The surface this binder covers is a patch where a few helices, the edge of the sheet and the protein's own C-terminal tail come together. It is mostly nonpolar, with exposed backbone along the tail and charged side chains around the rim. It belongs to a DUF2325 domain-containing protein from Bacillota, and the binder is a nanobody of 120 residues. Structures and outcomes alike are computed, not measured: each effect reported here rests on how a structure prediction model scores the interface.

Target sequence: MSIVVIGGDHLGSIEKNLYAVGVQELTHISGRNSPAKAKLAISKKTDAVLVLTDYINHNTAAMAKNLAKAHSIPLIFAKRSWTSVAEKLKSEGIIGR

Starting nanobody sequence: DVQLVESGGGLVQPGGSLRLSCAASGDILSSSLVGWYRQAPGKQRELVATITVSGRTNYADSVKGRFTISRDNAKNTVYLQMNSLRPEDTAVYYCNANVLDEDGSPLNYWGQGTLVTVSS

A model of the two together, with the target as the first chain:
Amino acid sequence: MSIVVIGGDHLGSIEKNLYAVGVQELTHISGRNSPAKAKLAISKKTDAVLVLTDYINHNTAAMAKNLAKAHSIPLIFAKRSWTSVAEKLKSEGIIGR
Amino acid sequence: DVQLVESGGGLVQPGGSLRLSCAASGDILSSSLVGWYRQAPGKQRELVATITVSGRTNYADSVKGRFTISRDNAKNTVYLQMNSLRPEDTAVYYCNANVLDEDGSPLNYWGQGTLVTVSS
Repeated sequence: MSIVVIGGDHLGSIEKNLYAVGVQELTHISGRNSPAKAKLAISKKTDAVLVLTDYINHNTAAMAKNLAKAHSIPLIFAKRSWTSVAEKLKSEGIIGR
Repeated sequence: DVQLVESGGGLVQPGGSLRLSCAASGDILSSSLVGWYRQAPGKQRELVATITVSGRTNYADSVKGRFTISRDNAKNTVYLQMNSLRPEDTAVYYCNANVLDEDGSPLNYWGQGTLVTVSS
């Protein structure tokens, strides 16, 4: 499974736990980066886009939304915590309990 | 305790087909992100296919169009249908299940593997 994470300066436990639930490719785009960098990271091979709402540029979020919609990729918004991310992965039907 | 058991491996000719099964002793596969992995001798274990809880699938490029992952929740079983088999598909195939525990922490389970040999 390939995930693009947009937002936050550091992922903390989110990165480790994403790998632990079966992510094979993880690309982290800092919330301070330009939309062009996020555009290059999101592709047809991307299984989901995770946006960390606490630390994201509005233009980057808008571009990620448009690209995810264009590729029919799930777009997930969560706070920068594993608890928030895990709940959203559950509600999107990626993993369960 | 939860155990995953793979079955359906064996010896098959190039161009042949096999269907692998992954069964769980507990009722966890309906809640799992399930993957099939393979490991050839002297090589690293590699991802072959995944299926999400909602049924979204993904495949390694080397098997796309030839292999199909599926889930039967009523039977608590995940399958890998392997068509047009090639000698380079020879490996031990492992089932992997990933779930969240009560606290939202990741849990993962591995089977012991089933051998697939593709040879004339």

Residues are numbered sequentially along each chain, not by an antibody scheme. On the target, the tail runs from G93 to R97, with M1 and D47 nearby, S72 and P74 on a loop, and N17, A20, V21, W82, A86 and K90 on helices. In the starting model, the binder's CDR1 and CDR2 line the tail: S31 pairs backbone to backbone with G96, and V53 does the same with G93 and I94. The side chain of R56 hydrogen-bonds to the backbone of S72, while L33 packs against M1 and I95. From CDR3, L100 covers I95, and P106 sits among N17, A20, V21 and W82.

What happens if the starting design takes two substitutions at once, R56T in CDR2 and L100S in CDR3?

The mutant is predicted to be a far weaker binder, so the starting design remains the best design so far. R56 gives up its place beside S72 and P74, and L100 its packing on I95 and backbone pairing with G96. The model offers no pose for the mutant that can be trusted, so new contacts cannot be read. Both replacements are smaller, which may leave too little to hold the loops in place.

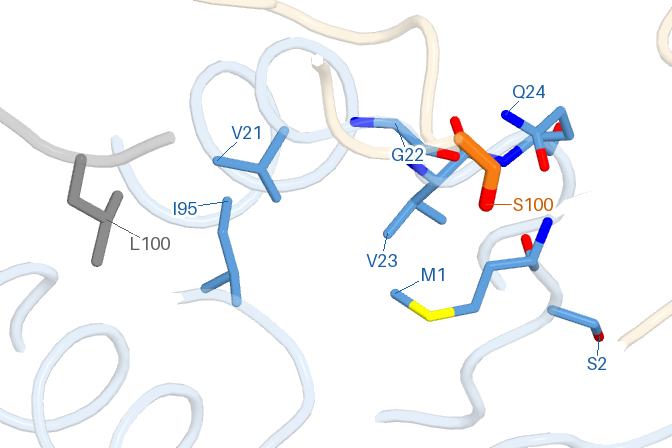
L100S on the binder, laid onto the earlier design's pose, near target residues M1, S2, V21, G22, V23, Q24 and I95, with the old side chain gray, the new one orange and the target's residues blue. Throughout, dashed lines are the polar contacts of just the one model drawn; the description keeps to bonds found in a majority of the models.

How does the starting design respond to S54R in CDR2 together with G104L in CDR3?

This pair is computed to be favorable, and both substitutions are carried forward. S54 pairs with G93 through its backbone, and its side chain also bonds to G93's backbone. R54 keeps the backbone pairing, while its side chain reaches the backbone of S91 and E92. At 104, the backbone hydrogen bond to W82 stays, and leucine adds packing on T83, A86 and E87, where glycine has no side chain to offer. Which substitution matters more is not resolved.

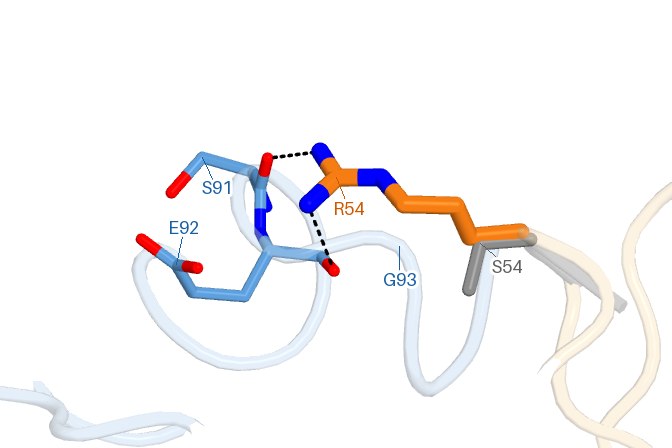
S54R on the binder, near target residues S91, E92 and G93.

Can the best design so far take an aromatic ring at two leucine positions, L33F in CDR1 and L104F in CDR3?

Both are predicted to be tolerated: the mutant comes out about level, and the best design so far stands. F33 still packs on M1 and I95 and adds G22. F104 keeps the backbone bond to W82 and the packing on A86 and E87, exchanging T83 for R97. One large nonpolar side chain replaces another, which probably explains why so little changes.

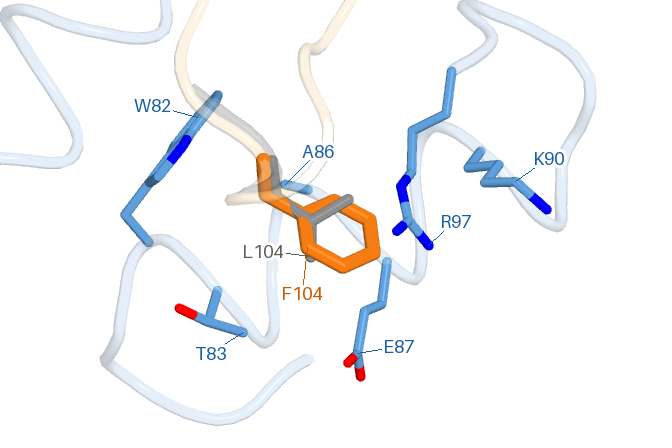
L104F on the binder, near target residues W82, T83, A86, E87, K90 and R97.

And if L33 becomes isoleucine while R54 becomes tryptophan, as L33I and R54W?

The combination is predicted to destabilize the complex severely, and neither substitution is kept. L33 had been packing on M1 and I95, and R54 had been bonding to the backbone of S91, E92 and G93. The mutant yields no reliable pose, so its own contacts stay unknown. Tryptophan lacks arginine's charge and may suit this exposed stretch of backbone poorly, but the change at 33 could equally contribute.

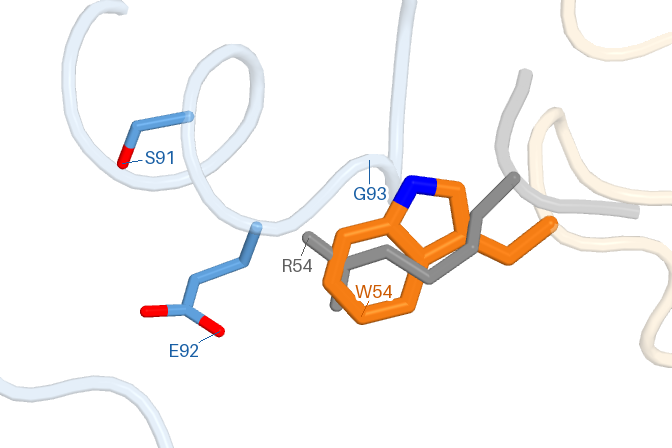
R54W on the binder, near target residues S91, E92 and G93.

What do S31V in CDR1 and T52Y in CDR2 do to the best design so far?

Together they are computed to be strongly unfavorable, and the design stays as it was. V31 keeps the backbone pairing with G96 and touches R97, but loses the side-chain hydrogen bond that S31 makes to R97's backbone. Y52 actually gains: where T52 packs only on I94, tyrosine also reaches M1 and D47 and hydrogen-bonds to D47. R56 gains a bond to D47's backbone, while R54 loses one to E92's. These modest losses do not account for so large a drop.

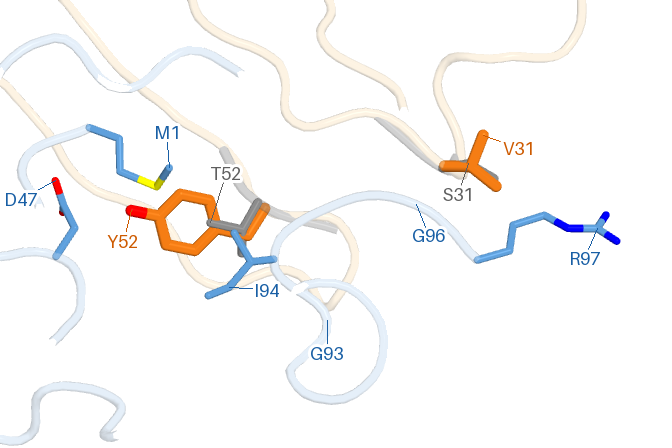
S31V and T52Y on the binder, near target residues M1, D47, G93, I94, G96 and R97.

Now the same two positions with different side chains: what do S31E and T52W do?

This mutant is expected to be a stronger binder, and it becomes the best design so far. E31 holds the backbone pairing with G96 and forms a salt bridge with R97. W52 packs on M1, D47, P74 and I94, a much wider footprint than threonine's. There are costs: R54 no longer bonds to the backbone of S91 and E92, and V53 stops packing on G93. Opposite charge at 31 and a broad aromatic surface at 52 plausibly outweigh them, though the two effects are not separated.

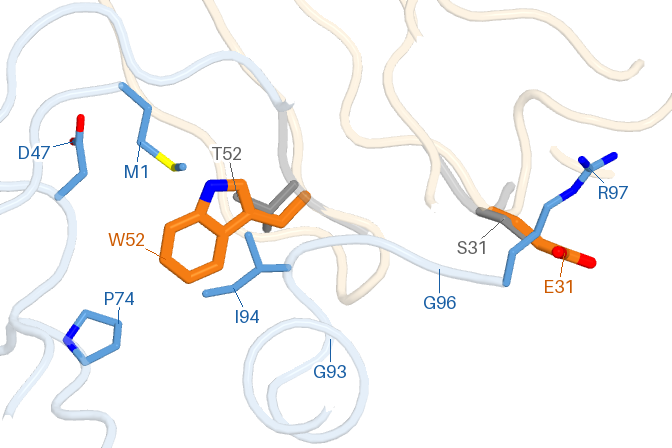
T52W and S31E on the binder, near target residues M1, D47, P74, G93, I94, G96 and R97.

With R54 now touching only G93, how does the design fare with R54N, plus N108S in CDR3?

The change is predicted to be advantageous, and both substitutions carry forward. N54 keeps the packing and backbone pairing with G93, and its side chain hydrogen-bonds to the backbone of E92. A short, polar side chain seems well matched to that exposed backbone. Residue 108 only grazes A20 before and after, so its contacts say little about its share. E31 loses its packing on G96 along the way.

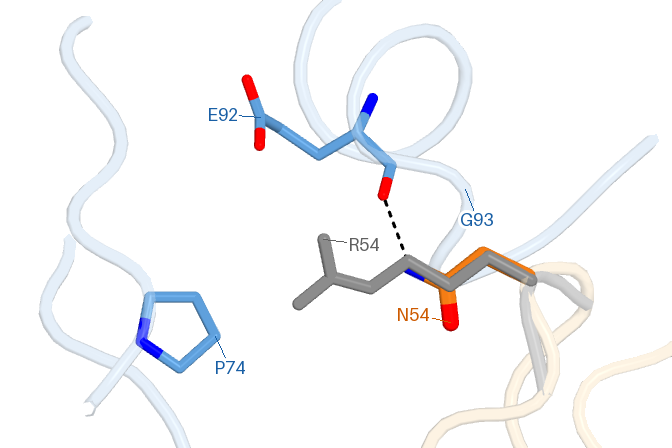
R54N on the binder, near target residues P74, E92 and G93.

What if W52 is traded for methionine and L104 for asparagine, W52M and L104N?

The pair is computed to be unfavorable, and the best design so far is unchanged. M52 retains only I94, giving up M1, D47 and P74. N104 keeps the backbone bond to W82 and gains hydrogen bonds to E87 and K90, but loses the packing on T83. V53 regains G93 and N58 bonds to D47, while P106 lets go of W82. Lost nonpolar and aromatic coverage may cost more than the new polar contacts return.

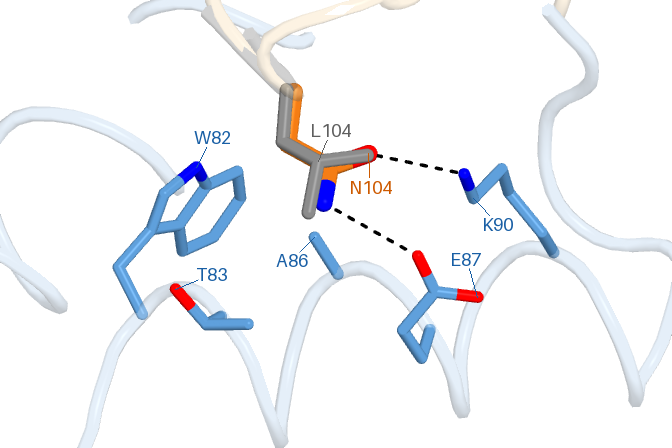
L104N on the binder, near target residues W82, T83, A86, E87 and K90.

How does the design respond to E31W in CDR1 alongside L100M in CDR3?

The two are predicted to be tolerated, with no clear change, so the existing residues stay. By this point E31 shows only its backbone pairing with G96, and the salt bridge to R97 is no longer seen. W31 keeps that pairing and packs on G96 and R97. L100 now packs on A86, K90 and I95. M100 keeps all three and adds W82, but loses the backbone pairing with G96. The gains and losses may simply offset.

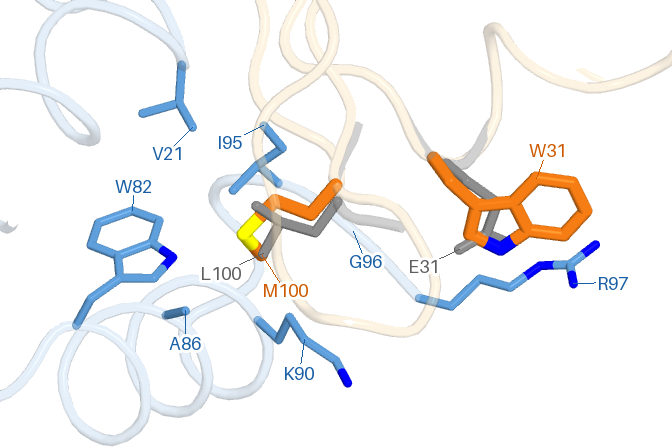
L100M and E31W on the binder, near target residues V21, W82, A86, K90, I95, G96 and R97.

What follows from L33P in CDR1 and N54S in CDR2?

The mutant is predicted to be heavily damaging to the complex, and both are dropped. L33's packing on M1 and I95, and N54's bonds to E92 and G93, have no readable replacement, because the model does not commit to a pose. The starting design carries serine at 54 and still gives a readable interface, so proline's rigid backbone is the likelier culprit, though this mutant cannot prove it.

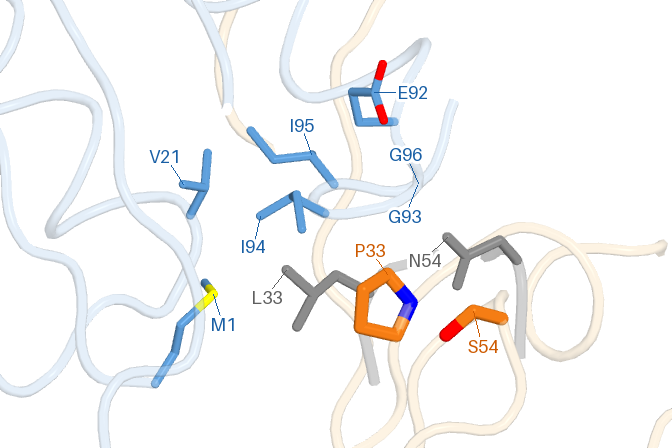
L33P and N54S on the binder, near target residues M1, V21, E92, G93, I94, I95 and G96.

Do rings help in CDR2 if N54 becomes histidine and N58 becomes tyrosine, N54H and N58Y?

The complex is expected to be much weaker, and the best design so far holds. H54 still pairs with and packs on G93, but the side-chain bond to E92's backbone is gone. Y58 packs on D47 just as N58 does. The disturbance spreads: L33 loses M1, Y37 loses its packing on Q24, and W52 loses D47, while I28 gains R97 and E31 gains G96. The added bulk may be shifting the loops.

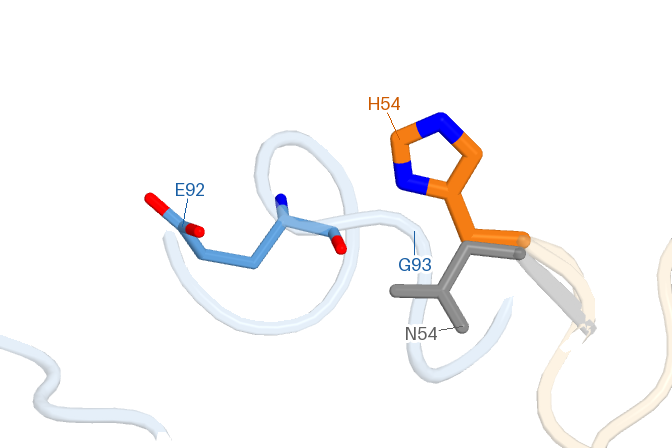
N54H on the binder, near target residues E92 and G93.

What about close relatives at neighboring CDR2 positions, W52F and V53L?

Even these are computed to be strongly unfavorable, and neither is retained. F52 keeps M1, D47 and I94 but loses P74, as might be expected of a smaller ring. L53 preserves the backbone pairing with G93 and I94 and the packing on I95, exchanging packing on I94 for G93. N58 even gains a hydrogen bond to D47. The contacts look largely intact, so they leave the size of the loss unexplained.

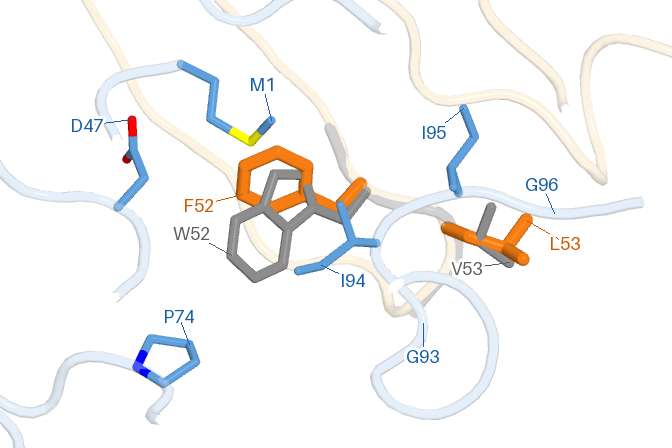
W52F and V53L on the binder, near target residues M1, D47, P74, G93, I94, I95 and G96.

If positive charge is all that 56 needs, lysine should serve; what does R56K do when L100N comes with it?

This mutant is predicted to destabilize the complex badly, leaving the design as it was. K56 loses both the bond to S72's backbone and the packing on P74, and makes only marginal contact with D47. N100 loses the backbone pairing with G96 and skims its neighbors without settling on any. N58 also loses D47. A polar side chain at 100 is a poor match for a largely nonpolar pocket, which may be part of the reason.

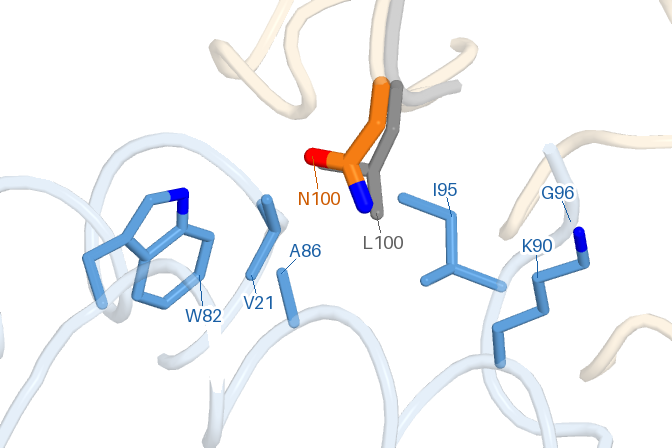
L100N on the binder, near target residues V21, W82, A86, K90, I95 and G96.

How much does size matter along the tail, with L33A in CDR1 and V53I in CDR2?

The pair is computed to be highly unfavorable, and both are set aside. A33 still packs on I95 but no longer reaches M1, as its small size would suggest. I53 keeps the backbone pairing with G93 but loses the one with I94, and W52 loses P74. New hydrogen bonds, from N58 to D47 and from N98's side chain to V21's backbone, do not rescue the prediction.

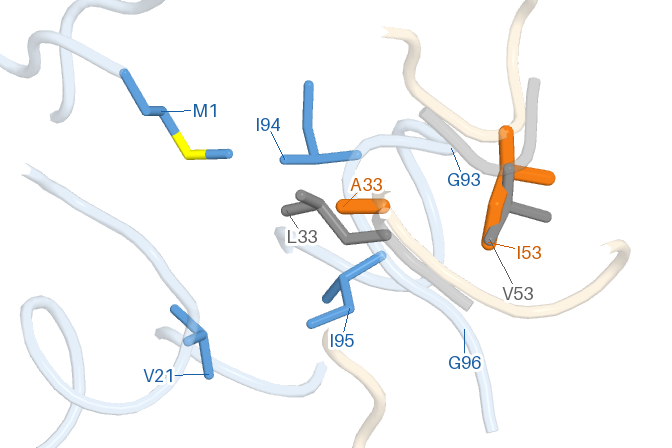
V53I and L33A on the binder, near target residues M1, V21, G93, I94, I95 and G96.

What becomes of the CDR2 pairing with the tail under V53P and N54L?

The mutant is expected to be a far weaker binder, and the best design so far remains in place. P53 still packs on I94 and I95 but loses its backbone pairing with G93 and I94. L54 packs on G93 yet loses the backbone pairing there and the side-chain bond to E92's backbone. W52 also lets go of D47. Proline has no backbone N–H and leucine's side chain cannot hydrogen-bond, which fits these losses.

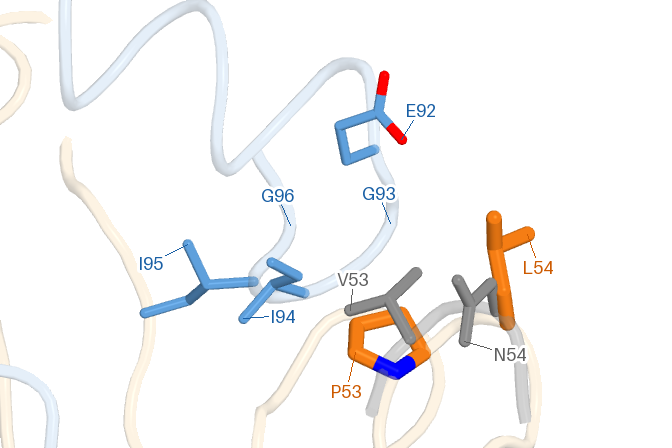
V53P and N54L on the binder, near target residues E92, G93, I94, I95 and G96.

And what if R56 reverses its charge while a CDR3 asparagine grows, R56E and N98Y?

Together they are predicted to be severely damaging, and the design does not change. R56's bond to S72's backbone and packing on P74, and N98's packing on V21, are lost from view, since no dependable pose emerges. Reversed charge at 56 and much greater bulk at 98 are both plausible causes, and nothing here separates them.

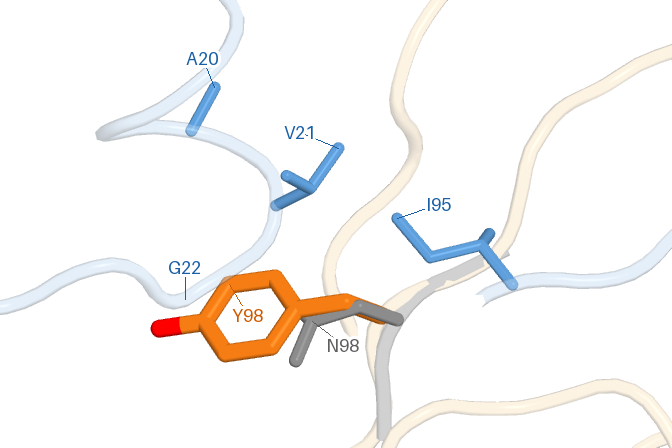
N98Y on the binder, near target residues A20, V21, G22 and I95.

The best design overall is therefore the one carrying S31E, T52W, S54N, G104L and N108S relative to the start, and it is predicted to be a much stronger binder than the starting design.

Final nanobody sequence: DVQLVESGGGLVQPGGSLRLSCAASGDILSESLVGWYRQAPGKQRELVATIWVNGRTNYADSVKGRFTISRDNAKNTVYLQMNSLRPEDTAVYYCNANVLDEDLSPLSYWGQGTLVTVSS

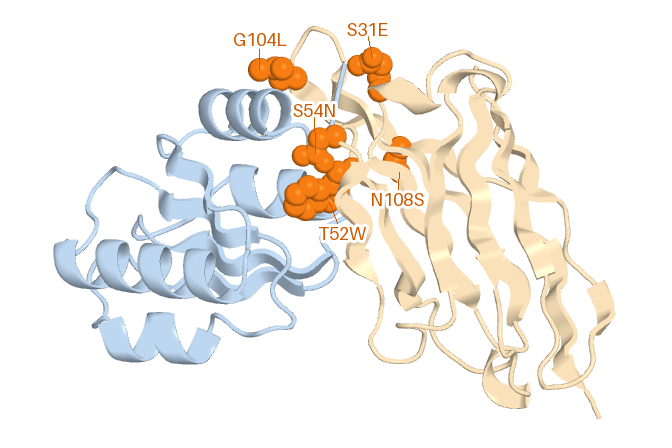
The whole final complex, with the target in pale blue, the binder in pale orange, and the side chains that differ from the start as orange spheres.

What does this target want from a binder? The predictions favor a CDR2 that pairs with the tail through its backbone. V53 does this, and leucine, isoleucine and proline there all appear in much weaker mutants. Next to it, position 54 favors a short polar side chain such as asparagine, which can reach E92's backbone; tryptophan, histidine and leucine are best avoided. Position 52 favors tryptophan, whose breadth spans M1, D47, P74 and I94, over methionine, phenylalanine or tyrosine. Position 56 favors arginine: threonine, lysine and glutamate all accompany large losses.

Around the nonpolar patch, 33 and 100 favor sizable, flexible nonpolar side chains. Leucine serves at both, phenylalanine is tolerated at 33 and methionine at 100, while small or polar replacements and proline go with steep losses. Position 104 likes leucine or phenylalanine against the helix, and asparagine looks worse. Position 31 is more permissive, accepting glutamate or tryptophan. N58 and N98 are safest left alone, since tyrosine at either comes with a large predicted loss. Every mutant here changes two residues at once, so these are leanings rather than proofs, and whether any of these designs really binds is unknown.